Biochemist: The target is a YtxH domain-containing protein from Candidatus Magasanikbacteria.

Target sequence: MGKFNKGVVLGGVLGAALVWLNTTTKGKEYRSKLVDHAAEVYERVKQEVQESGAMEKMNRNKYVALVKKTVDKYAIENDMAQNVKNMLVRLLSSQWTTFKKEIKK

Starting antibody Fv: VH: QVQLQQSAAELARPGASVKMSCKASGYTLLIGKLHWIKQRPGQGLEWIGYIRLLSGWTEYNQKFRDKTTLTADKSSSTAYMQLSSLTSEDSAVYYCARLTFYKGGRDYWGQGTLVTVSA VL: QAVVTQESALTTSPGETVTLTCRSSTGAITTSSLVNWVQEKPDHLFTGLIGGTSHRMPGVPARFSGSLIGDKAALTITGAQTEDEAIYFCALLLSKSVVFGGGTKLTVL

Modelled complex:
Amino acid sequence: MGKFNKGVVLGGVLGAALVWLNTTTKGKEYRSKLVDHAAEVYERVKQEVQESGAMEKMNRNKYVALVKKTVDKYAIENDMAQNVKNMLVRLLSSQWTTFKKEIKK
Amino acid sequence: QVQLQQSAAELARPGASVKMSCKASGYTLLIGKLHWIKQRPGQGLEWIGYIRLLSGWTEYNQKFRDKTTLTADKSSSTAYMQLSSLTSEDSAVYYCARLTFYKGGRDYWGQGTLVTVSA
Amino acid sequence: QAVVTQESALTTSPGETVTLTCRSSTGAITTSSLVNWVQEKPDHLFTGLIGGTSHRMPGVPARFSGSLIGDKAALTITGAQTEDEAIYFCALLLSKSVVFGGGTKLTVL
């Protein structure tokens, strides 16, 4: 099948939308942690949709609802401040187009 | 293939340091926490700490803060653990592992790195 | 520091149901507490069984289940088999850390 040896990152939030957060010197450390969290939550959302077979019924509203639900659980696991939680929800909710393309494949 | 590959066994003298590696193959293992775990012969498991490969963010069990240093090289998908000022108490097998605490996913365990400290 | 306590040893027979428990010194294990169960077989073979307190991982036999019983986490093996003879660890996710229990040696005779 495809190879994953082309580098550290293939697909998902890290390969598409969030590389930008790691490229500025000033925001690098703060955004590095946010991107780390975002990548993990995005993969959980993708895995849940794939395992439940809900891909063909998925729309933007259902995606956003699932993102919010997943962030709620993730925040408990990571003892996350409310403002960071809110930023994760905003960041991931904006990734519907990327997510839709990935689950159709 | 998704796997954690650890470096070879180490033989060291008291007072020395060793640095072992854990290479993550597969995108899934790049994301999230990579835990380090100690098991002395005939003993249970002790959690040392974790590192997030992407950010380098670490957390340590306080017992191991002065003994261990966790680092990562995200360009090679490799985590490192250094043990300093070795004593016989450090003779153990050391594992890297992905542990899931949420509904979904699975665990991945490295094969372990044996460290033997002898005079 | 938090201490996680497990039975040191349990003995069962093939076909029997056995329950292993996992207790935290910091209080009751609840739905907000997150538990992982792992099996260790000879030659340091570790296999994850349960994550999220009750989620059986892919490939794990259906006879394994995780739950909360009273103030403890529990791993139940329904219809134990001789190959289930192993050491079983629970791990608790706390705010910033993970705490392993001491492990339960399960003997199947």

Structural biologist: All structures and outcomes here are computed, from assessments of predicted interfaces, rather than measured.

Biochemist: Numbering each chain sequentially, take heavy-chain F101→Y with light-chain H55→N and S97→R. None of the original residues steadily touches the target. Is predicted binding up, down, or flat?

Structural biologist: Down. Heavy-chain Y101 hydrogen-bonds to target R44 and E77, but the pose shifts. Heavy-chain R52 loses its bond to target N78, and light-chain L93 leaves target E77. Those losses may outweigh the gains.

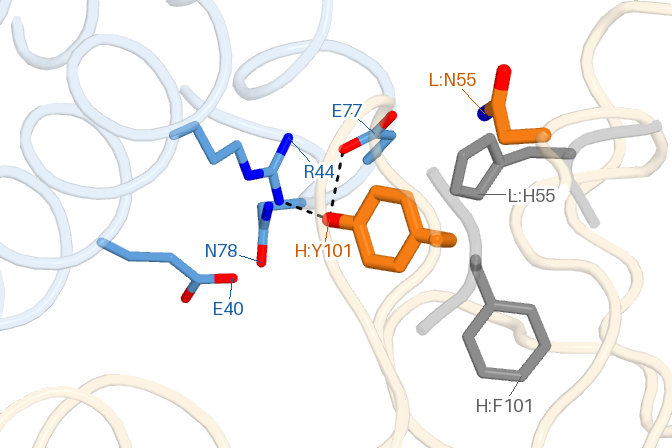
Heavy-chain F101→Y and light-chain H55→N with target R44 and E77; old side chains are gray, new ones orange and target residues blue. Here and below, any dashes link polar atoms that lie close in one sampled model; the text counts only contacts that most of the models share.

Biochemist: Does binding survive heavy-chain L30→V and L54→D with light-chain S95→Y? L30 has no steady contact, L54 grazes target D36 and A39, and S95 hydrogen-bonds to target D79.

Structural biologist: No, predicted binding weakens sharply, with no reliable pose. Aspartate may repel target D36, and tyrosine may not fit where serine does.

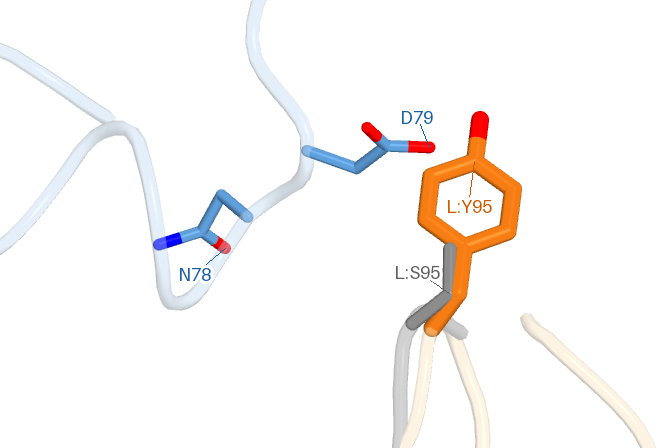
Light-chain S95→Y, overlaid on the incumbent's pose, with target N78 and D79.

Biochemist: Should heavy-chain L30→M, K33→N and S55→K be avoided? L30 lacks a partner, while K33 hydrogen-bonds to target N78 and S55 to target D36.

Structural biologist: Together, yes: predicted binding drops steeply. The antibody cannot be placed confidently, possibly because both polar contacts are disturbed.

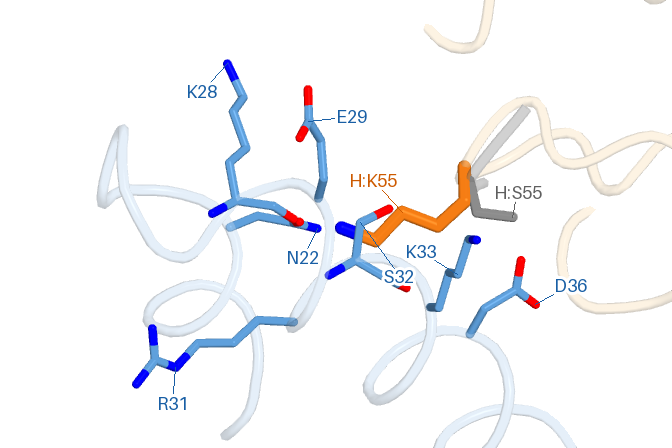
Heavy-chain S55→K, overlaid on the incumbent's pose, with target S32, K33 and D36.

Biochemist: Is heavy-chain Y27→F, L30→H and K33→R a gain-of-binding variant? Y27 rests against target L10 and E43, L30 is unengaged, and K33 bonds to target N78.

Structural biologist: No, it loses heavily in the prediction, leaving no trustworthy pose. Keeping ring and charge is apparently insufficient, though the histidine could also be responsible.

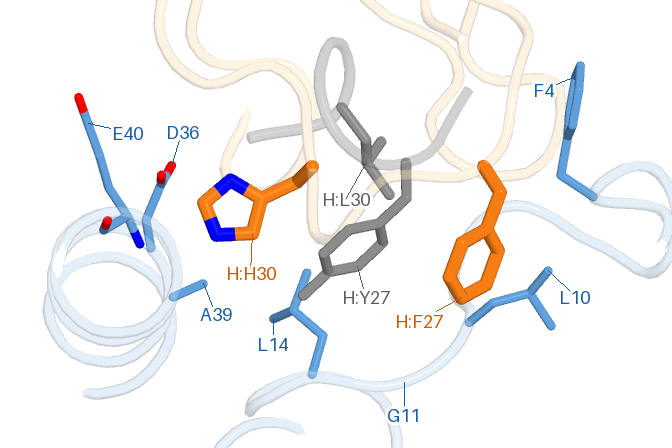
Heavy-chain Y27→F and L30→H, overlaid on the incumbent's pose, with target L10, A39 and E40.

Biochemist: Take heavy-chain L30→N and Y102→F with light-chain L34→M. L30 has no partner, Y102 lies against target R44, and L34 against target E77. Up, down, or flat?

Structural biologist: Flat, as modelled, so the starting design remains the incumbent. In a shifted pose, heavy-chain F102 touches target R44 and E77, and heavy-chain L54 settles against target D36, while light-chain M34 disengages. These changes may cancel.

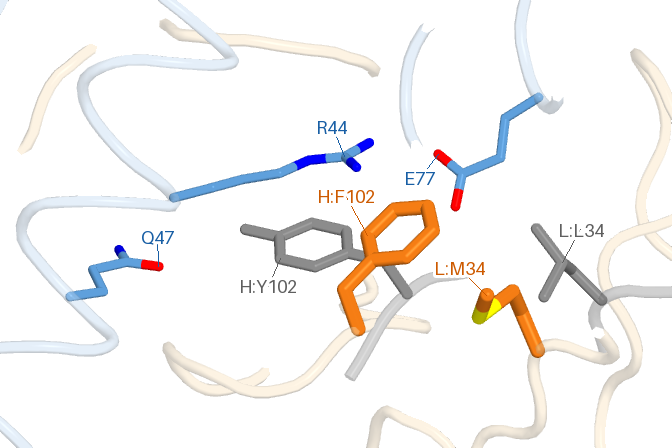
Heavy-chain Y102→F and light-chain L34→M with target R44, Q47 and E77.

Biochemist: Does binding survive heavy-chain Y27→T, L30→S and R52→F? Y27 touches target L10 and E43, and L30 nothing steadily. R52 forms salt bridges with target D36 and E40 and hydrogen bonds with target Y74 and N78.

Structural biologist: No, it is predicted to weaken greatly, and no convincing pose emerges. Phenylalanine cannot reproduce arginine's polar network, a likely cause.

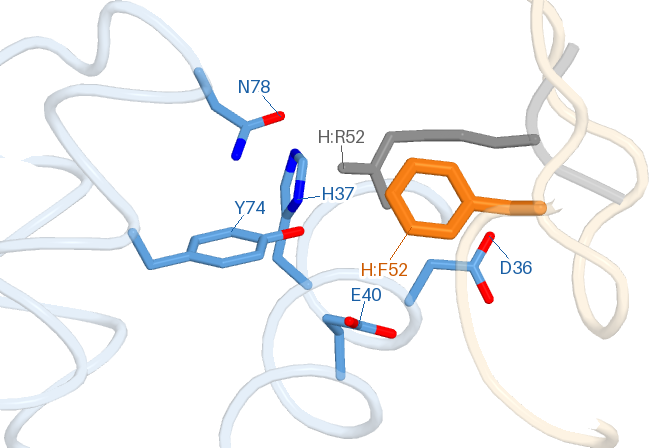
Heavy-chain R52→F with target D36, E40, Y74 and N78.

Biochemist: Should heavy-chain Y102→W with light-chain L94→H and K96→R be avoided? Only Y102 has a steady contact, with target R44.

Structural biologist: No, this boosts predicted binding and becomes the incumbent. Heavy-chain W102 spans target R44 and Q47. Light-chain R96 lies against target N78 and D79, hydrogen-bonding to their backbone, while light-chain H94 makes no lasting contact. The broader ring and arginine's extra hydrogen-bond donors may both help.

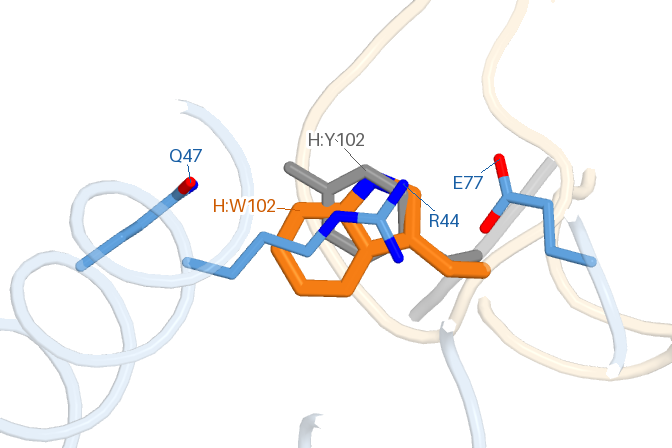
Heavy-chain Y102→W with target R44, Q47 and E77.

Biochemist: Does heavy-chain R52→K and S55→N with light-chain L34→I count as a gain-of-binding variant? R52 links target D36, E40, Y74 and N78; S55 bonds to target D36; L34 touches target I76 and E77.

Structural biologist: No, the computed loss is large and the pose uncertain. Lysine keeps the charge but probably cannot bridge as many partners, and the other substitutions may add to the damage.

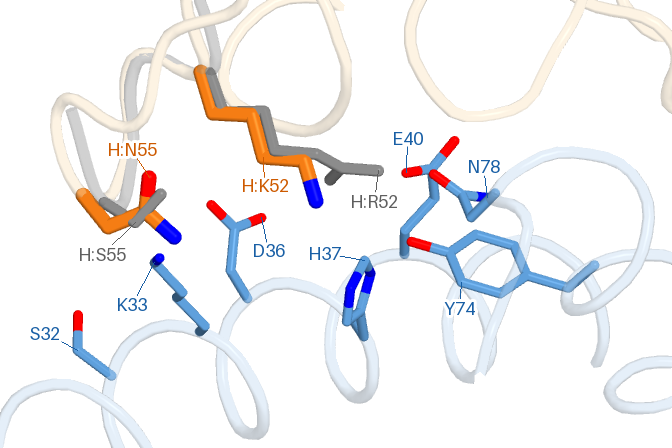
Heavy-chain R52→K and S55→N, overlaid on the incumbent's pose, with target D36, E40, Y74 and N78.

Biochemist: Consider heavy-chain I31→L with light-chain L34→Y and R96→W. I31 meets target A39 and E40, L34 target I76 and E77, and R96 target N78 and D79. Up, down, or flat?

Structural biologist: Far down in the prediction, without a dependable pose. The rings may crowd the interface, and tryptophan probably forfeits arginine's hydrogen bonds.

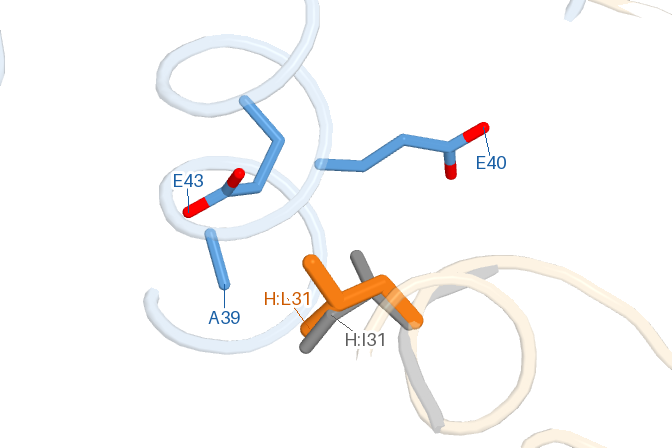
Heavy-chain I31→L, overlaid on the incumbent's pose, with target A39, E40 and E43.

Biochemist: Does binding come through heavy-chain L30→I and G105→S with light-chain H94→L intact? G105 brushes target Q47, and the others have no steady contact.

Structural biologist: No, modelled binding weakens severely, with no settled pose. The old contacts don't explain it, though the loop might need glycine's flexibility.

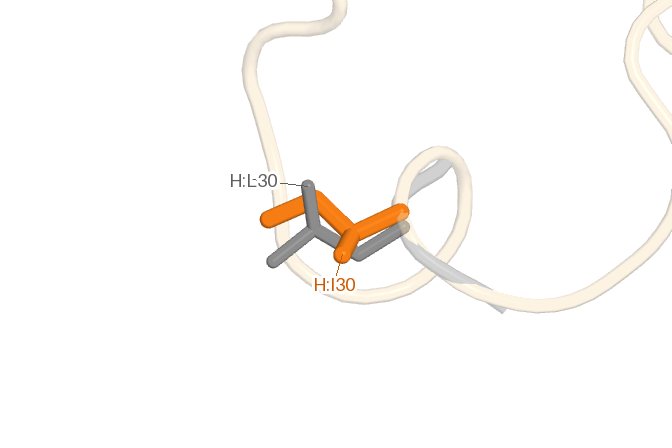
Heavy-chain L30→I, overlaid on the incumbent's pose, with no target residue close enough to draw.

Biochemist: Should one avoid heavy-chain Y27→R, K33→Y and L54→G? In this incumbent, Y27 grazes target E43, K33 bonds to target N78, and L54 rests on target D36.

Structural biologist: Yes, expected binding falls sharply, and placement is unreliable. Removing a lysine from beside an acidic surface may contribute, as may losing leucine's packing.

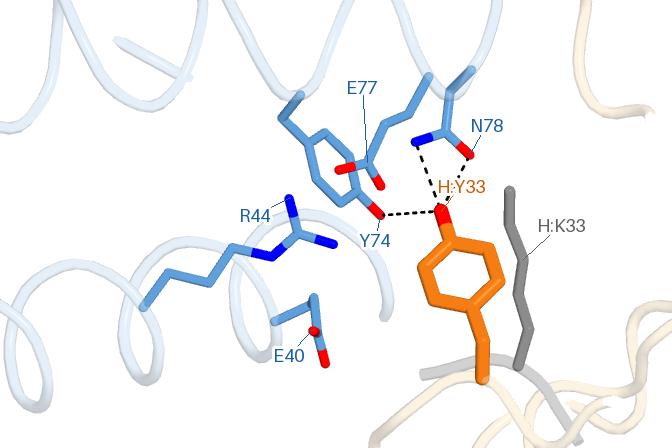
Heavy-chain K33→Y with target E40, E77 and N78.

Biochemist: Is heavy-chain K33→Y with L54→R and W57→Q a gain-of-binding variant? K33 and L54 have those same contacts, and W57 covers target K33 and H37.

Structural biologist: No, predicted binding is far weaker, with no credible pose. The recurring tyrosine is suspect, but glutamine also lacks tryptophan's broad packing face.

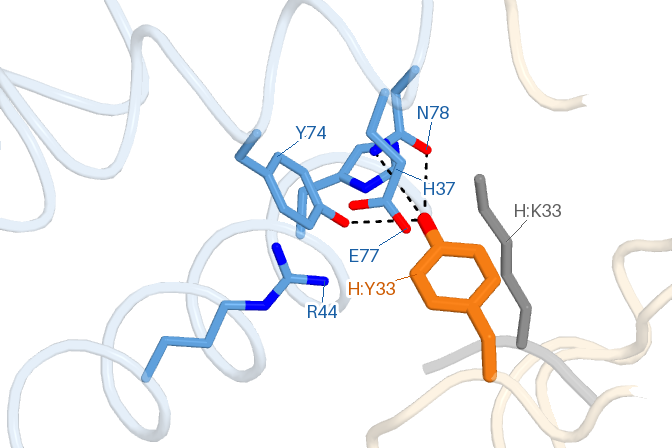
Heavy-chain K33→Y with target Y74, E77 and N78.

Biochemist: Take heavy-chain S55→K with light-chain S95→H and R96→D. S55 bonds to target D36, S95 brushes target D79, and R96 bonds to the backbone of target N78 and D79. Up, down, or flat?

Structural biologist: Far down, as computed, and the pose is unresolved. Aspartate probably repels target D79, while lysine may be too long to replace serine.

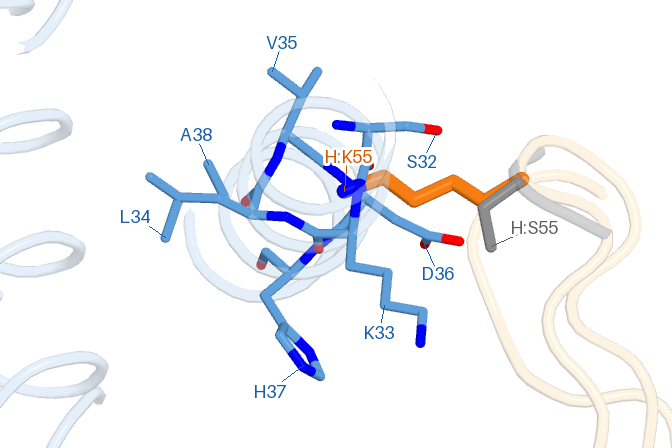
Heavy-chain S55→K, overlaid on the incumbent's pose, with target S32, K33 and D36.

Biochemist: Does binding withstand heavy-chain R52→L and W57→R with light-chain R96→K? R52 engages target D36, E40, Y74 and N78; W57, target K33 and H37; and R96, target N78 and D79.

Structural biologist: No, predicted binding deteriorates greatly, leaving no reliable pose. Leucine cannot form salt bridges, and the new arginine may be repelled by target K33.

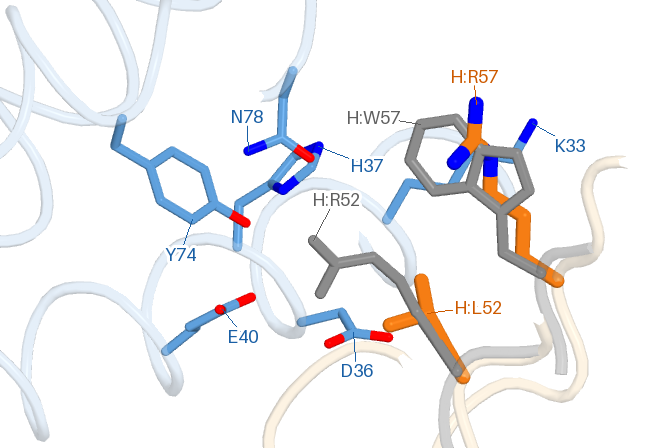
Heavy-chain R52→L and W57→R, overlaid on the incumbent's pose, with target K33, D36, H37 and E40.

Biochemist: Should heavy-chain I31→V, F101→Y and W102→Y be avoided? I31 touches target A39 and E40, F101 has no steady partner, and W102 touches target R44 and Q47.

Structural biologist: Yes, modelled binding drops steeply, with an uncertain pose. The smaller side chains may lose packing, and heavy-chain F101→Y also appears in an earlier losing variant.

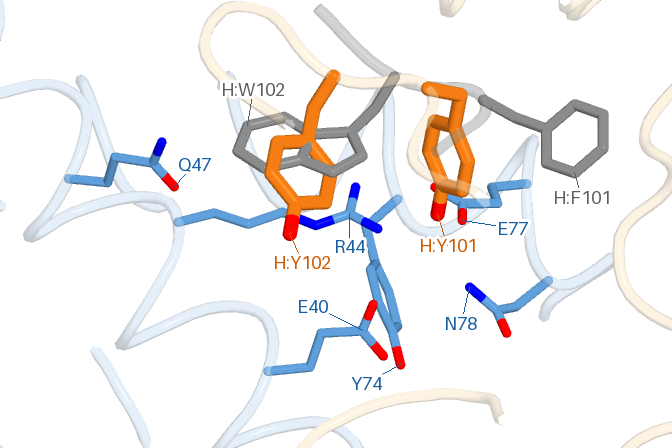
Heavy-chain W102→Y and F101→Y, overlaid on the incumbent's pose, with target R44, Q47 and E77.

Biochemist: Is heavy-chain R106→K with light-chain L93→A and S97→R a gain-of-binding variant? Only L93 has a steady contact, against target E77.

Structural biologist: Yes, it gains predicted binding and becomes the incumbent. Light-chain A93 only grazes target E77, and the other new residues remain unengaged, but the pose shifts. Heavy-chain K33 gains a salt bridge to target E77, heavy-chain I31 reaches target E43, and the heavy-chain G105 backbone hydrogen-bonds to target E51. Alanine may make room for this, though its effect isn't isolated.

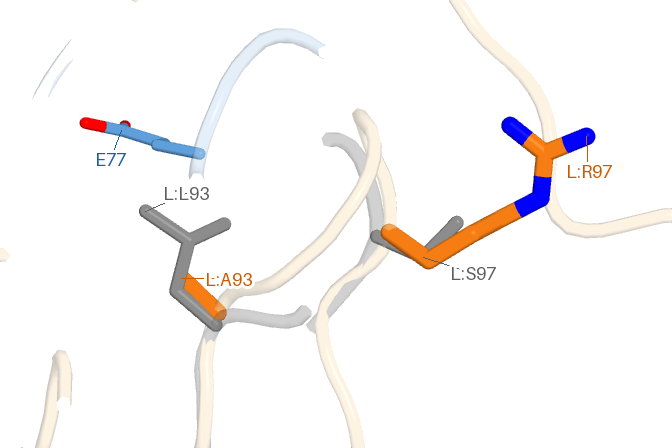
Light-chain L93→A and S97→R with target E77, the previous binder overlaid on the new pose.

Biochemist: Consider heavy-chain L53→I and T100→A with light-chain T53→M. None of the old residues steadily touches the target. Up, down, or flat?

Structural biologist: Up in the prediction, making this the incumbent. The new residues have no steady contacts either, so the effect is probably indirect. Heavy-chain W102 gains a hydrogen bond to target Q47, and light-chain L34 meets target I76. Meanwhile, target D36 loses its salt bridge with heavy-chain R52, plus its packing and backbone bond with heavy-chain S55.

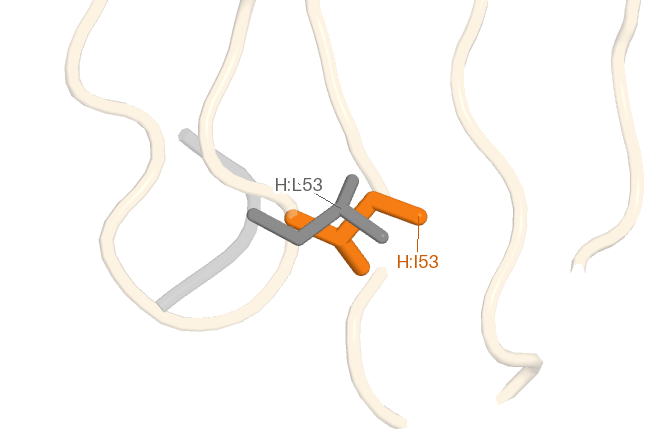
Heavy-chain L53→I, with no target residue close enough to draw.

Biochemist: Which design is best overall?

Structural biologist: This incumbent, whose predicted binding is far better than the start's, with a confidently modelled interface. It carries heavy-chain L53→I, T100→A, Y102→W and R106→K, and light-chain T53→M, L93→A, L94→H, K96→R and S97→R.

Final sequences: VH: QVQLQQSAAELARPGASVKMSCKASGYTLLIGKLHWIKQRPGQGLEWIGYIRILSGWTEYNQKFRDKTTLTADKSSSTAYMQLSSLTSEDSAVYYCARLAFWKGGKDYWGQGTLVTVSA VL: QAVVTQESALTTSPGETVTLTCRSSTGAITTSSLVNWVQEKPDHLFTGLIGGMSHRMPGVPARFSGSLIGDKAALTITGAQTEDEAIYFCALAHSRRVVFGGGTKLTVL

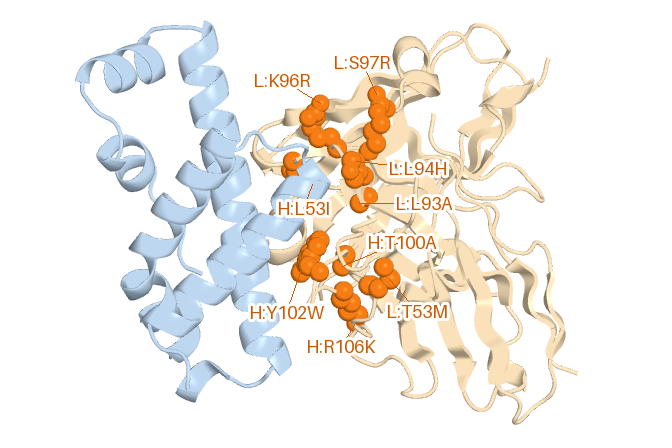
The final complex, with the target pale blue, the binder pale orange and side chains differing from the start as orange spheres.

Biochemist: What does this target want from a binder?

Structural biologist: The predictions favor positive, hydrogen-bonding side chains facing its acidic residues: heavy-chain R52 at target E40, heavy-chain K33 at target E77, and light-chain R96 at target D79. All three also contact target N78. Small polar residues fit alongside, with heavy-chain S55 bonding to target D36 and light-chain S95 pairing backbone to backbone with target I76 and E77.

For packing, they favor heavy-chain W57 against target K33 and H37, heavy-chain W102 at target R44 and Q47, heavy-chain I31 across target A39, E40 and E43, and light-chain L34 against target K73, I76 and E77.

They disfavor variants that replace heavy-chain K33, R52 or W57, enlarge those serines, or put acids near target D36 or D79. Substitutions outside direct contact can accompany either gains or losses. Because every variant combines substitutions, each single-position preference remains an inference.